Mutations in a nanobody designed against a Roseospira DUF6898 protein

The target was a DUF6898 domain-containing protein from Roseospira, and the sequence used may represent one domain of it.

Target sequence: MTTTSGAQRREILFEFAYQGSVVRVSAIDPYTNTEVSMVGDPRLTEASLKAAALRKLKYVLRRDGKLP

The binder was a nanobody (VHH) of 126 residues, numbered sequentially along the chain rather than by an antibody scheme.

Starting sequence: QVQLQESGGGLVQAGGSLRLSCAASERSFNPKVMGWFRQGPGKEREFAAAIFWSRGSAYYADSVKGRFTISRDNDKNTVYLQMNSLKPDDTAVYYCAADTRGFVSLDDPGSWLEYWGQGTQVTVSS

In silico complex, binder last:
């Protein structure tokens, strides 16, 4: 698959809701209006939390035929 | 391979209580989170409660918060769900689940959580 250099291929939005001893991280694909939510330990890095949510989002998009 | 086994389901009157248990088959099993999901008649499987192993932190769905309490056995890979003030809407098959990566998916949990029990029926009559 050829990709365009320097362009963002897909802008994924993330939301974090901290509830003391847990954090809910949501990953939203605005192109397809698809959203998933994961709950994890708030001591994990933001990158780790995003990676888990993104992995789930990518799975859902692929399952539903919304990802190339 | 690790298996999760639920117990404690049954029939109870509205306003009553039940305590569910879930045990993992292997002592070497090292989950970072275990939890409970439920599927009512004609409904999709939904998140109910989870407990994270590192600090014992619990997270609850709004529909059960204040009525259900999740806990764990410090010496075992066993979790419990104390269900109080039960309502007919709590009628469901309750599934135990676990994840070694430390995350609970609130959406389509079957596609994320690595280990699932066979389920135990809870029926709340009015």
């Amino acid at each position: 698959m050829t990709t365009t250099s320097g362009a963002q291929r897909r802008e994924i939005l993330f939301e974090f809701a901290y509830q003391g001893s847990v954090v809910r991280v949501s990953a939203i694909d605005p192109y397809t209006n698809t959203e998933v939510s994961m709950v994890g330990d708030p001591r994990l890095t933001e990158a780790s939390l995003k990676a888990a949510a993104l992995r789930k989002l990518k799975y859902v998009l692929r399952r539903d035929g919304k990802l190339p | 391979q690790v298996q999760l086994q639920e117990s404690g389901g049954g029939l109870v009157q509205a306003g009553g209580s039940l305590r569910l248990s879930c045990a993992a088959s292997e002592r070497s099993f090292n989950p970072k989170v275990m939890g409970w999901f439920r599927q009512g008649p004609g409904k999709e499987r939904e998140f109910a409660a989870a407990i994270f192993w590192s600090r014992g932190s619990a997270y609850y769905a709004d529909s059960v918060k204040g009525r259900f309490t999740i806990s764990r056995d410090n010496d075992k890979n066993t979790v419990y769900l104390q269900m109080n003030s039960l309502k007919p809407d709590d009628t469901a098959v309750y599934y135990c689940a676990a994840d070694t990566r430390g995350f609970v998916s609130l959406d389509d949990p079957g596609s994320w959580l690595e280990y699932w029990g066979q389920g135990t029926q809870v029926t709340v009559s009015s």

The site on the target took in strand residues V22, R24 and E35 through G40, loop residues S21, D41, R43 and L44, and a largely basic helical surface formed by A52, R55, K56, Y59 and R63. The starting nanobody placed CDR2 near target S21, V22 and D41, and ran CDR3 along the S37 to V39 strand and across the helical surface. Both chains had an R55 and a Y59. All structures and binding outcomes here were computed, not measured. Each design was compared with the baseline, the best sequence up to that point.

Design 1. There was reason to expect that L106W made binding much weaker. In CDR3, L106 had packed against target R24, S37 and V39 while its main chain hydrogen-bonded to that of S37. The mutant gave no reliable model of the complex. Tryptophan was probably too bulky for a position held so close to the target strand, and the starting sequence remained the baseline.

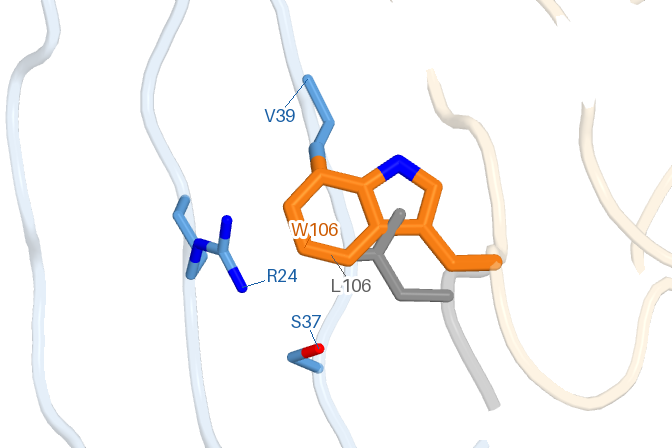
L106W beside target R24, S37 and V39, with the old side chain in gray, the new one in orange and target residues in blue. Here and below, any dashes link polar atoms that lie close in one sampled model; a bond that most other predictions lack is treated as absent in the text.

Design 2. For F52R, the predicted consequence for complex formation was a large loss. The CDR2 phenylalanine had rested on target V22, V39 and G40, a nonpolar patch well suited to a flat ring. Arginine could not be placed with confidence, plausibly because the patch offered little to compensate for burying a charge. F52 was kept.

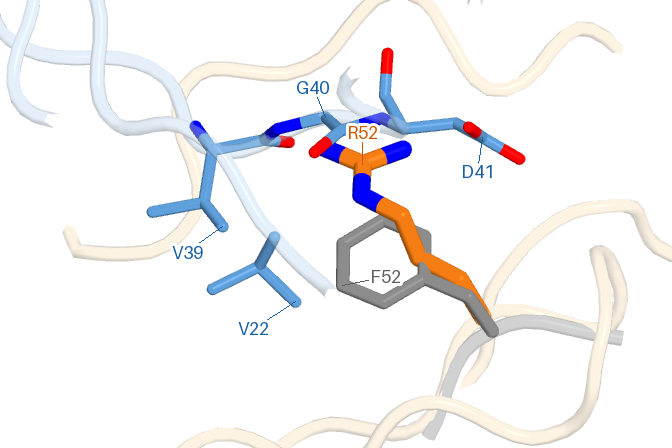
F52R overlaid on the baseline pose, with target V22, V39, G40 and D41.

Design 3. Introduced into the baseline, D107R produced a predicted loss in binding. In CDR3, D107 had touched target V36 and hydrogen-bonded to the S37 backbone, while its own backbone bonded to target K56. The mutant's pose was uncertain. A long, positive side chain presumably could not reproduce aspartate's short-range bond and may have been repelled by K56, so D107 stayed.

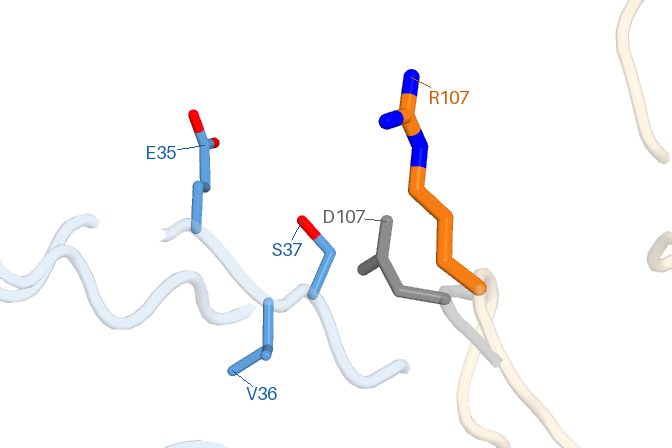
D107R near target E35, V36 and S37.

Design 4. Together, S57L and F103G were expected to weaken binding. In CDR2, S57 had hydrogen-bonded to the backbone of target S21, and in CDR3, F103 had covered target M38, G40, L44, L49 and A52. No dependable pose emerged. Losing either the hydroxyl or the hydrophobic ring could have been responsible, and neither mutation was adopted.

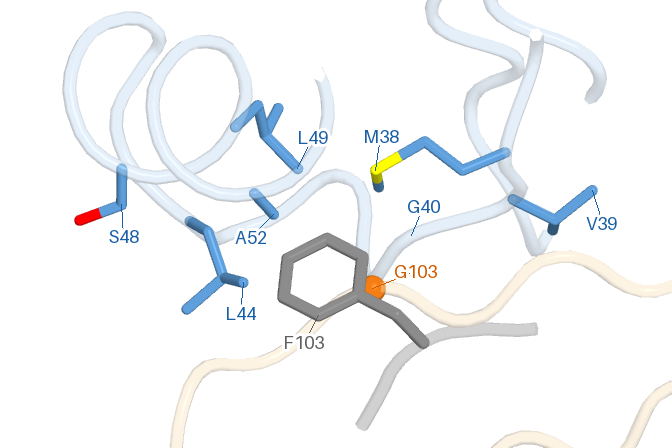
F103G with target M38, G40, L44, L49 and A52.

Design 5. The modelled consequence of F52H with S57R was a large loss in binding, and both were discarded. Histidine put a smaller, more polar ring where F52 had lain on target V22, V39 and G40. Arginine replaced the compact serine bonded to target S21. The complex was too uncertain to show which mattered more.

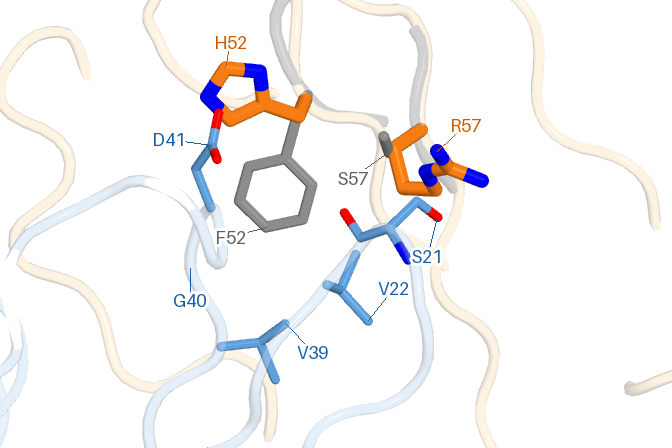
F52H and S57R overlaid on the baseline pose, with target S21, V22, V39 and G40.

Design 6. Placed in the baseline, D107W caused a large drop in predicted binding and left no credible pose. Like arginine, tryptophan was much larger than aspartate and lacked the carboxylate that had reached the target S37 backbone. The two substitutions suggested that this position needed a short hydrogen-bond acceptor, and D107 was again retained.

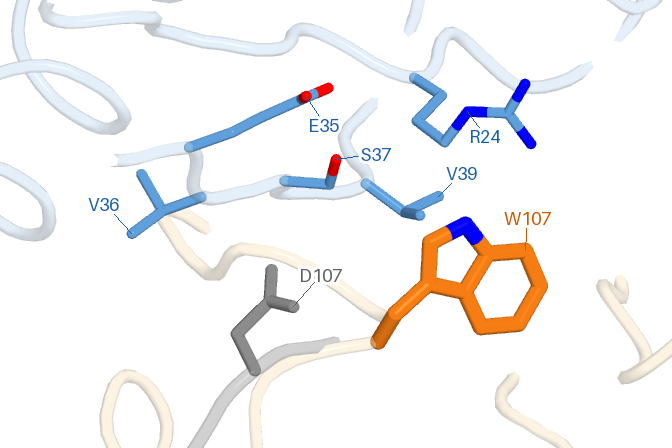
D107W overlaid on the baseline pose, with target E35, V36 and S37.

Design 7. There were grounds to expect much weaker binding from F52D, which was set aside. Aspartate removed the ring from target V22, V39 and G40 and brought a negative charge near target D41. No bound arrangement could be trusted. With either charge now disfavored, the likeliest requirement at position 52 was nonpolar packing.

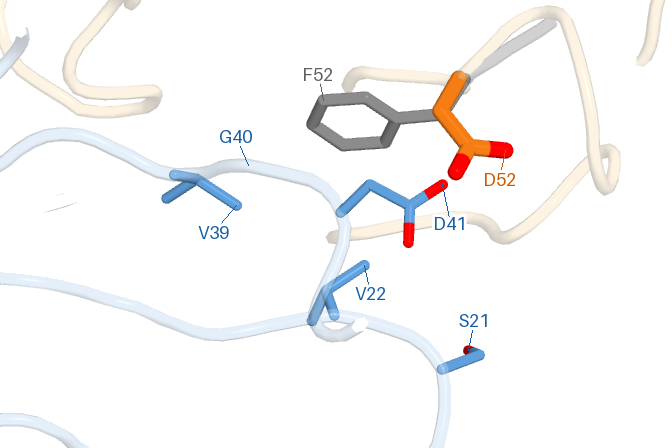
F52D overlaid on the baseline pose, with target V22, V39, G40 and D41.

Design 8. For V104M, the prediction was essentially no difference in binding. This CDR3 residue met target V39 through a hydrogen bond between main chains, which methionine preserved, probably explaining the tolerance. Elsewhere, binder L106 gained packing on target M38 and D107 gained a salt bridge to target K56. Binder S105 lost M38, however, and S111 lost its contacts with target K56 and Y59. The baseline kept valine.

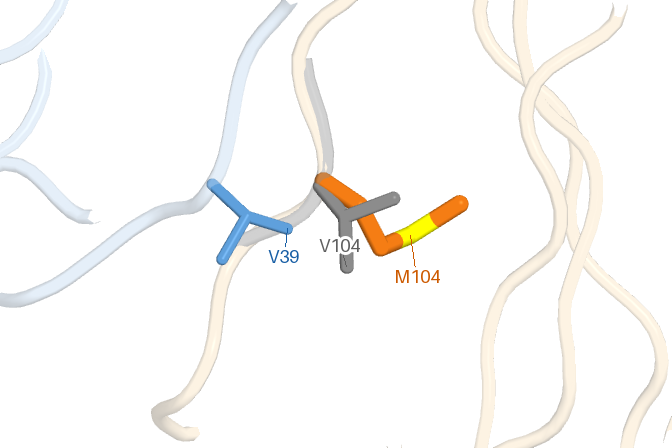
V104M next to target V39.

Design 9. Added to the baseline, F52Y and R55D produced a large predicted loss. Binder R55, in CDR2, had sat against the like-charged target R43, so aspartate might have seemed complementary, but it also gave up arginine's packing and added an acid in the vicinity of target D41. Tyrosine brought a hydroxyl to the nonpolar V22 and V39 patch. With no reliable pose, the effects could not be separated, and both were dropped.

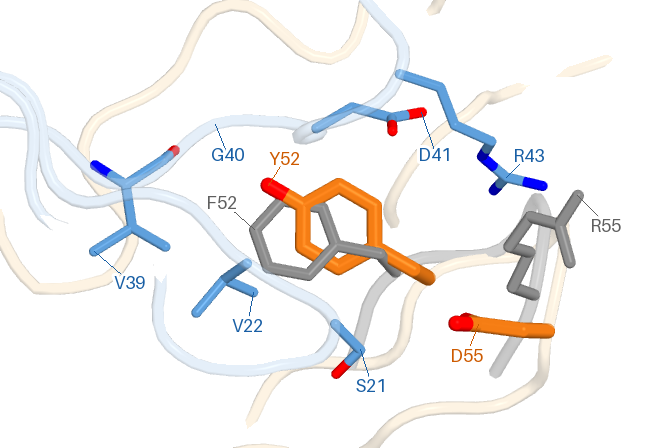
F52Y and R55D with target V22, V39, D41 and R43.

Design 10. There was reason to expect that S105Y with L106I made binding stronger. In CDR3, S105 had touched target M38 and hydrogen-bonded to K56. Tyrosine instead packed against M38, A52 and K56 and bonded to the A52 backbone, apparently bridging strand and helix. I106 kept the main-chain bond to target S37 and the packing on S37 and V39, but no longer reached R24. Binder G102 gained a main-chain bond to target D41 and D107 came to rest on S37, while F103 withdrew from target G40, L44 and L49. The credit belonged to the pair, which entered the baseline.

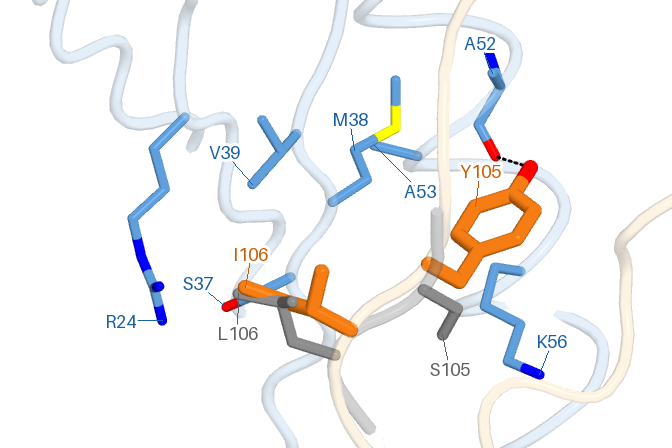
S105Y and L106I with target R24, S37, M38, V39, A52 and K56.

Design 11. The computed consequence of W112D was little or no change in binding. This CDR3 tryptophan had lain across target R55, K56 and Y59, whereas aspartate formed a salt bridge with K56. Charge pairing on this basic surface seemed to make up for the lost packing. Without a clear advantage, the mutation was not carried forward.

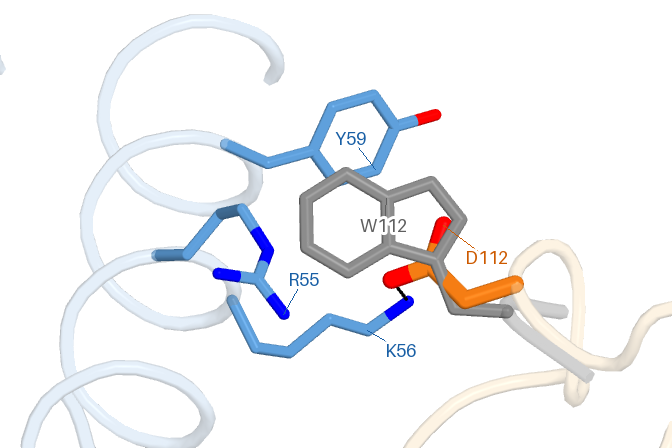
W112D beside target R55, K56 and Y59.

Design 12. Introduced into the baseline, I106F sharply reduced predicted binding. Isoleucine had fitted against target S37 and V39, and phenylalanine yielded no convincing complex. As with tryptophan earlier, a rigid ring probably crowded the strand and disturbed the main-chain pairing that leucine and isoleucine both allowed. I106 stayed.

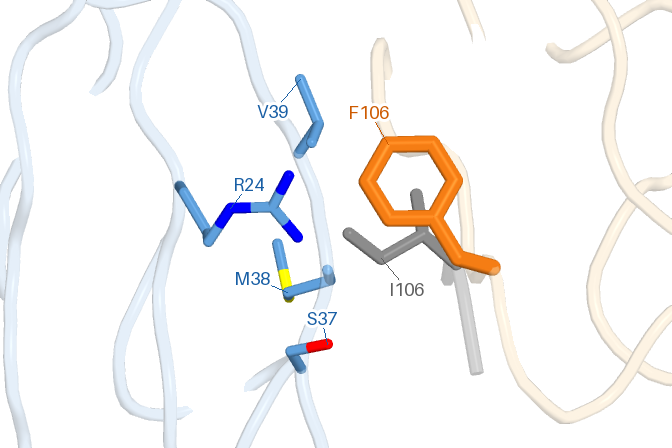
I106F with target R24, S37, M38 and V39.

Design 13. Y105S combined with W112Y was expected to make binding much weaker. The reversion removed the ring that had contacted target M38, A52 and K56, while tyrosine at 112 offered less surface to target R55, K56 and Y59. The pose was unresolved. Since position 112 had tolerated aspartate, the loss of Y105 was the more likely cause, though this was not isolated. The baseline was unchanged.

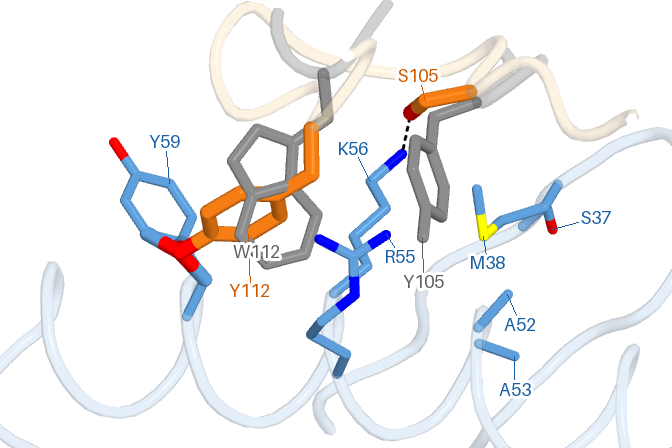
Y105S and W112Y with target M38, A52, R55, K56 and Y59.

Design 14. For V104I with Y105S, the predicted consequence was a large loss in binding. I104 kept the main-chain bond to target V39 but lost the packing valine had made there. S105 hydrogen-bonded to target K56 in place of tyrosine's broader contacts. Binder G102 also lost its bond to target D41, and I106 lost both its bond and its packing with S37. The loop appeared to loosen along the strand, perhaps for want of the tyrosine anchor, and the pair was not kept.

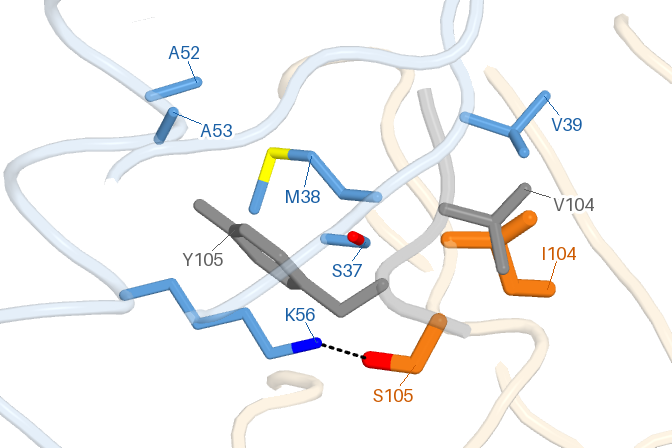
V104I and Y105S with target S37, M38, V39, A52 and K56.

Design 15. Introduced into the baseline, F103Y produced a predicted gain in binding and was carried forward. Both rings packed on target M38 and A52, so the contacts did not explain the difference. A hydroxyl may simply have suited a ring lying near the polar side chain of target R55.

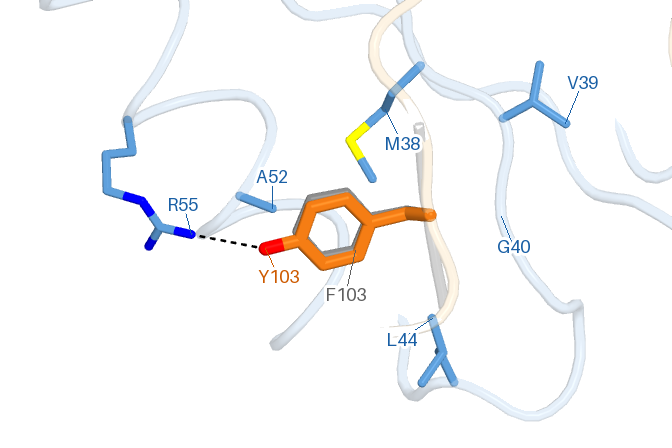
F103Y with target M38, A52 and R55.

Design 16. There was reason to expect much weaker binding from S57L with W112Y. L57 packed on target S21 and P42 but lost serine's hydrogen bonds to the side chain and backbone of S21. Y112 still touched target K56 and Y59, though not R55. Binder Y59 gained packing on target V22, and binder G110 lost a backbone bond to K56. The missing polar bonds were a plausible cause, but neither mutation was tested alone, and neither was retained.

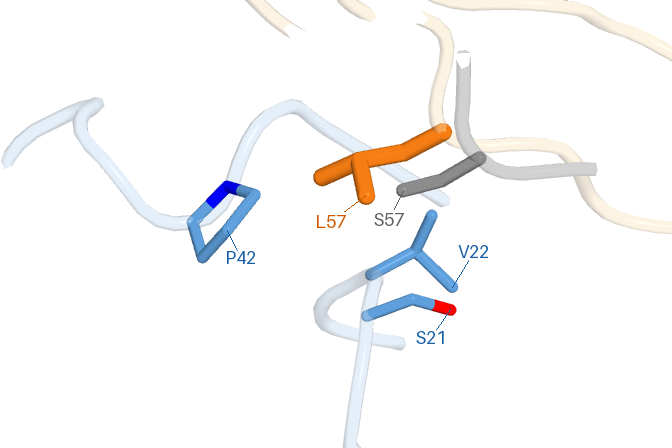
S57L with target S21, V22 and P42.

Design 17. For V104I alone, the modelled consequence was a gain in binding, and it joined the baseline. Its main-chain bond to target V39 was unchanged. Target K56 now bonded to the backbone of binder D107 and D108 instead of G110, suggesting an indirect effect on how CDR3 sat. This also pointed to Y105S as the liability in design 14, although that design had F103 rather than Y103.

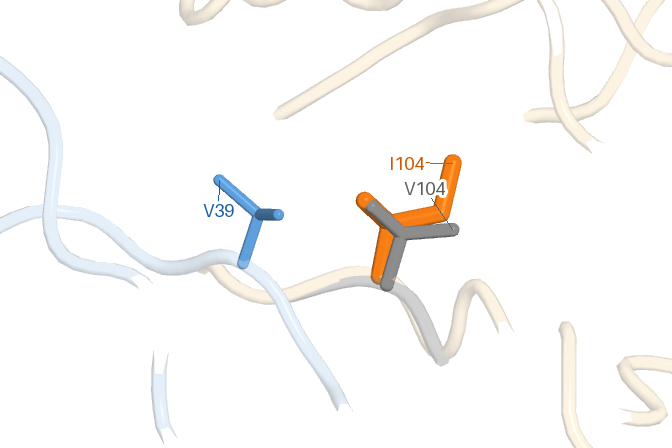
V104I next to target V39.

Design 18. Placed in the baseline, S57N lowered predicted binding. Asparagine still touched target S21 and bonded to its side chain, but lost the bond to its backbone. Polarity alone therefore seemed insufficient, with serine's short hydroxyl probably providing the better geometry. S57 was kept.

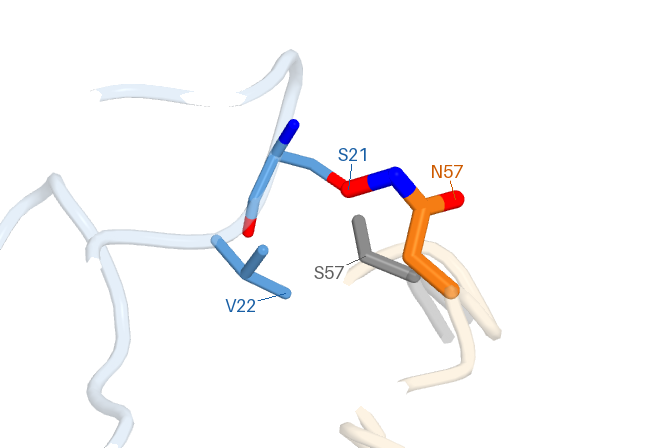
S57N beside target S21 and V22.

Design 19. Y103P was expected to make binding much weaker. In the current baseline, Y103 packed on target M38 and A52 and hydrogen-bonded to target R55. Proline gave no trustworthy pose. It removed both ring and hydroxyl and probably distorted the backbone between binder G102 and I104, which paired with the target. Tyrosine was retained.

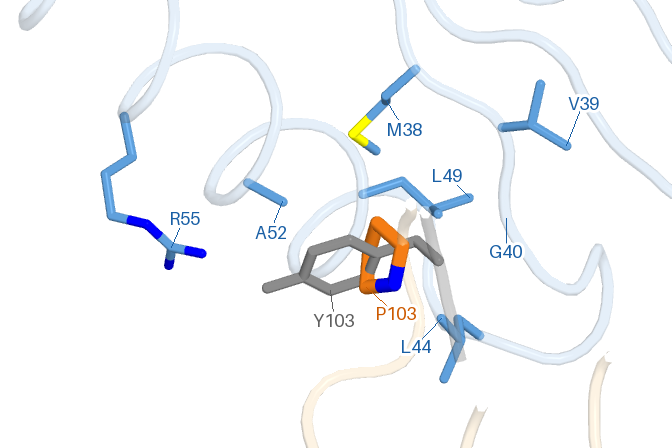
Y103P with target M38, V39, A52 and R55.

The best sequence overall was design 17, carrying F103Y, V104I, S105Y and L106I. It was predicted to bind far better than the starting nanobody, and its interface was modelled with confidence.

Final sequence: QVQLQESGGGLVQAGGSLRLSCAASERSFNPKVMGWFRQGPGKEREFAAAIFWSRGSAYYADSVKGRFTISRDNDKNTVYLQMNSLKPDDTAVYYCAADTRGYIYIDDPGSWLEYWGQGTQVTVSS

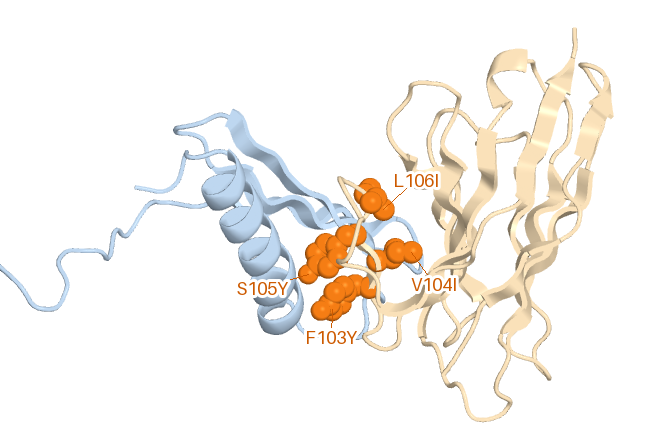
The whole final complex, with the target in pale blue, the binder in pale orange and side chains that differ from the start as orange spheres.

The predictions favored a CDR3 that paired its main chain with the target, with binder G102, I104 and I106 meeting target D41, V39 and S37. Tyrosines at 103 and 105 covered target M38 and A52 and added hydrogen bonds to the helical surface. Position 104 accepted several nonpolar side chains, with isoleucine preferred in the final context. Position 106 suited leucine or isoleucine. A short aspartate at 107 engaged target S37, and D108 paired with target R63. Position 112 accepted either tryptophan packing or an aspartate salt bridge to target K56.

In CDR2, the models favored phenylalanine at 52 over target V22, V39 and G40, and serine at 57 against target S21. Binder S54 bonded to target D41 and binder Y59 packed on V22 and V39, although neither was varied. Binder R55 and R101 remained near like charges, target R43 and R55 respectively, and whether relieving these would help was left unsettled.

The predictions argued against charge at 52, aromatic rings at 106, large side chains at 107 and proline at 103. Every design that replaced S57 or returned Y105 to serine also had weaker predicted binding, though most of that evidence came from paired mutations. Overall, they favored close main-chain pairing along the target strand, with aromatic side chains on the neighboring nonpolar patches.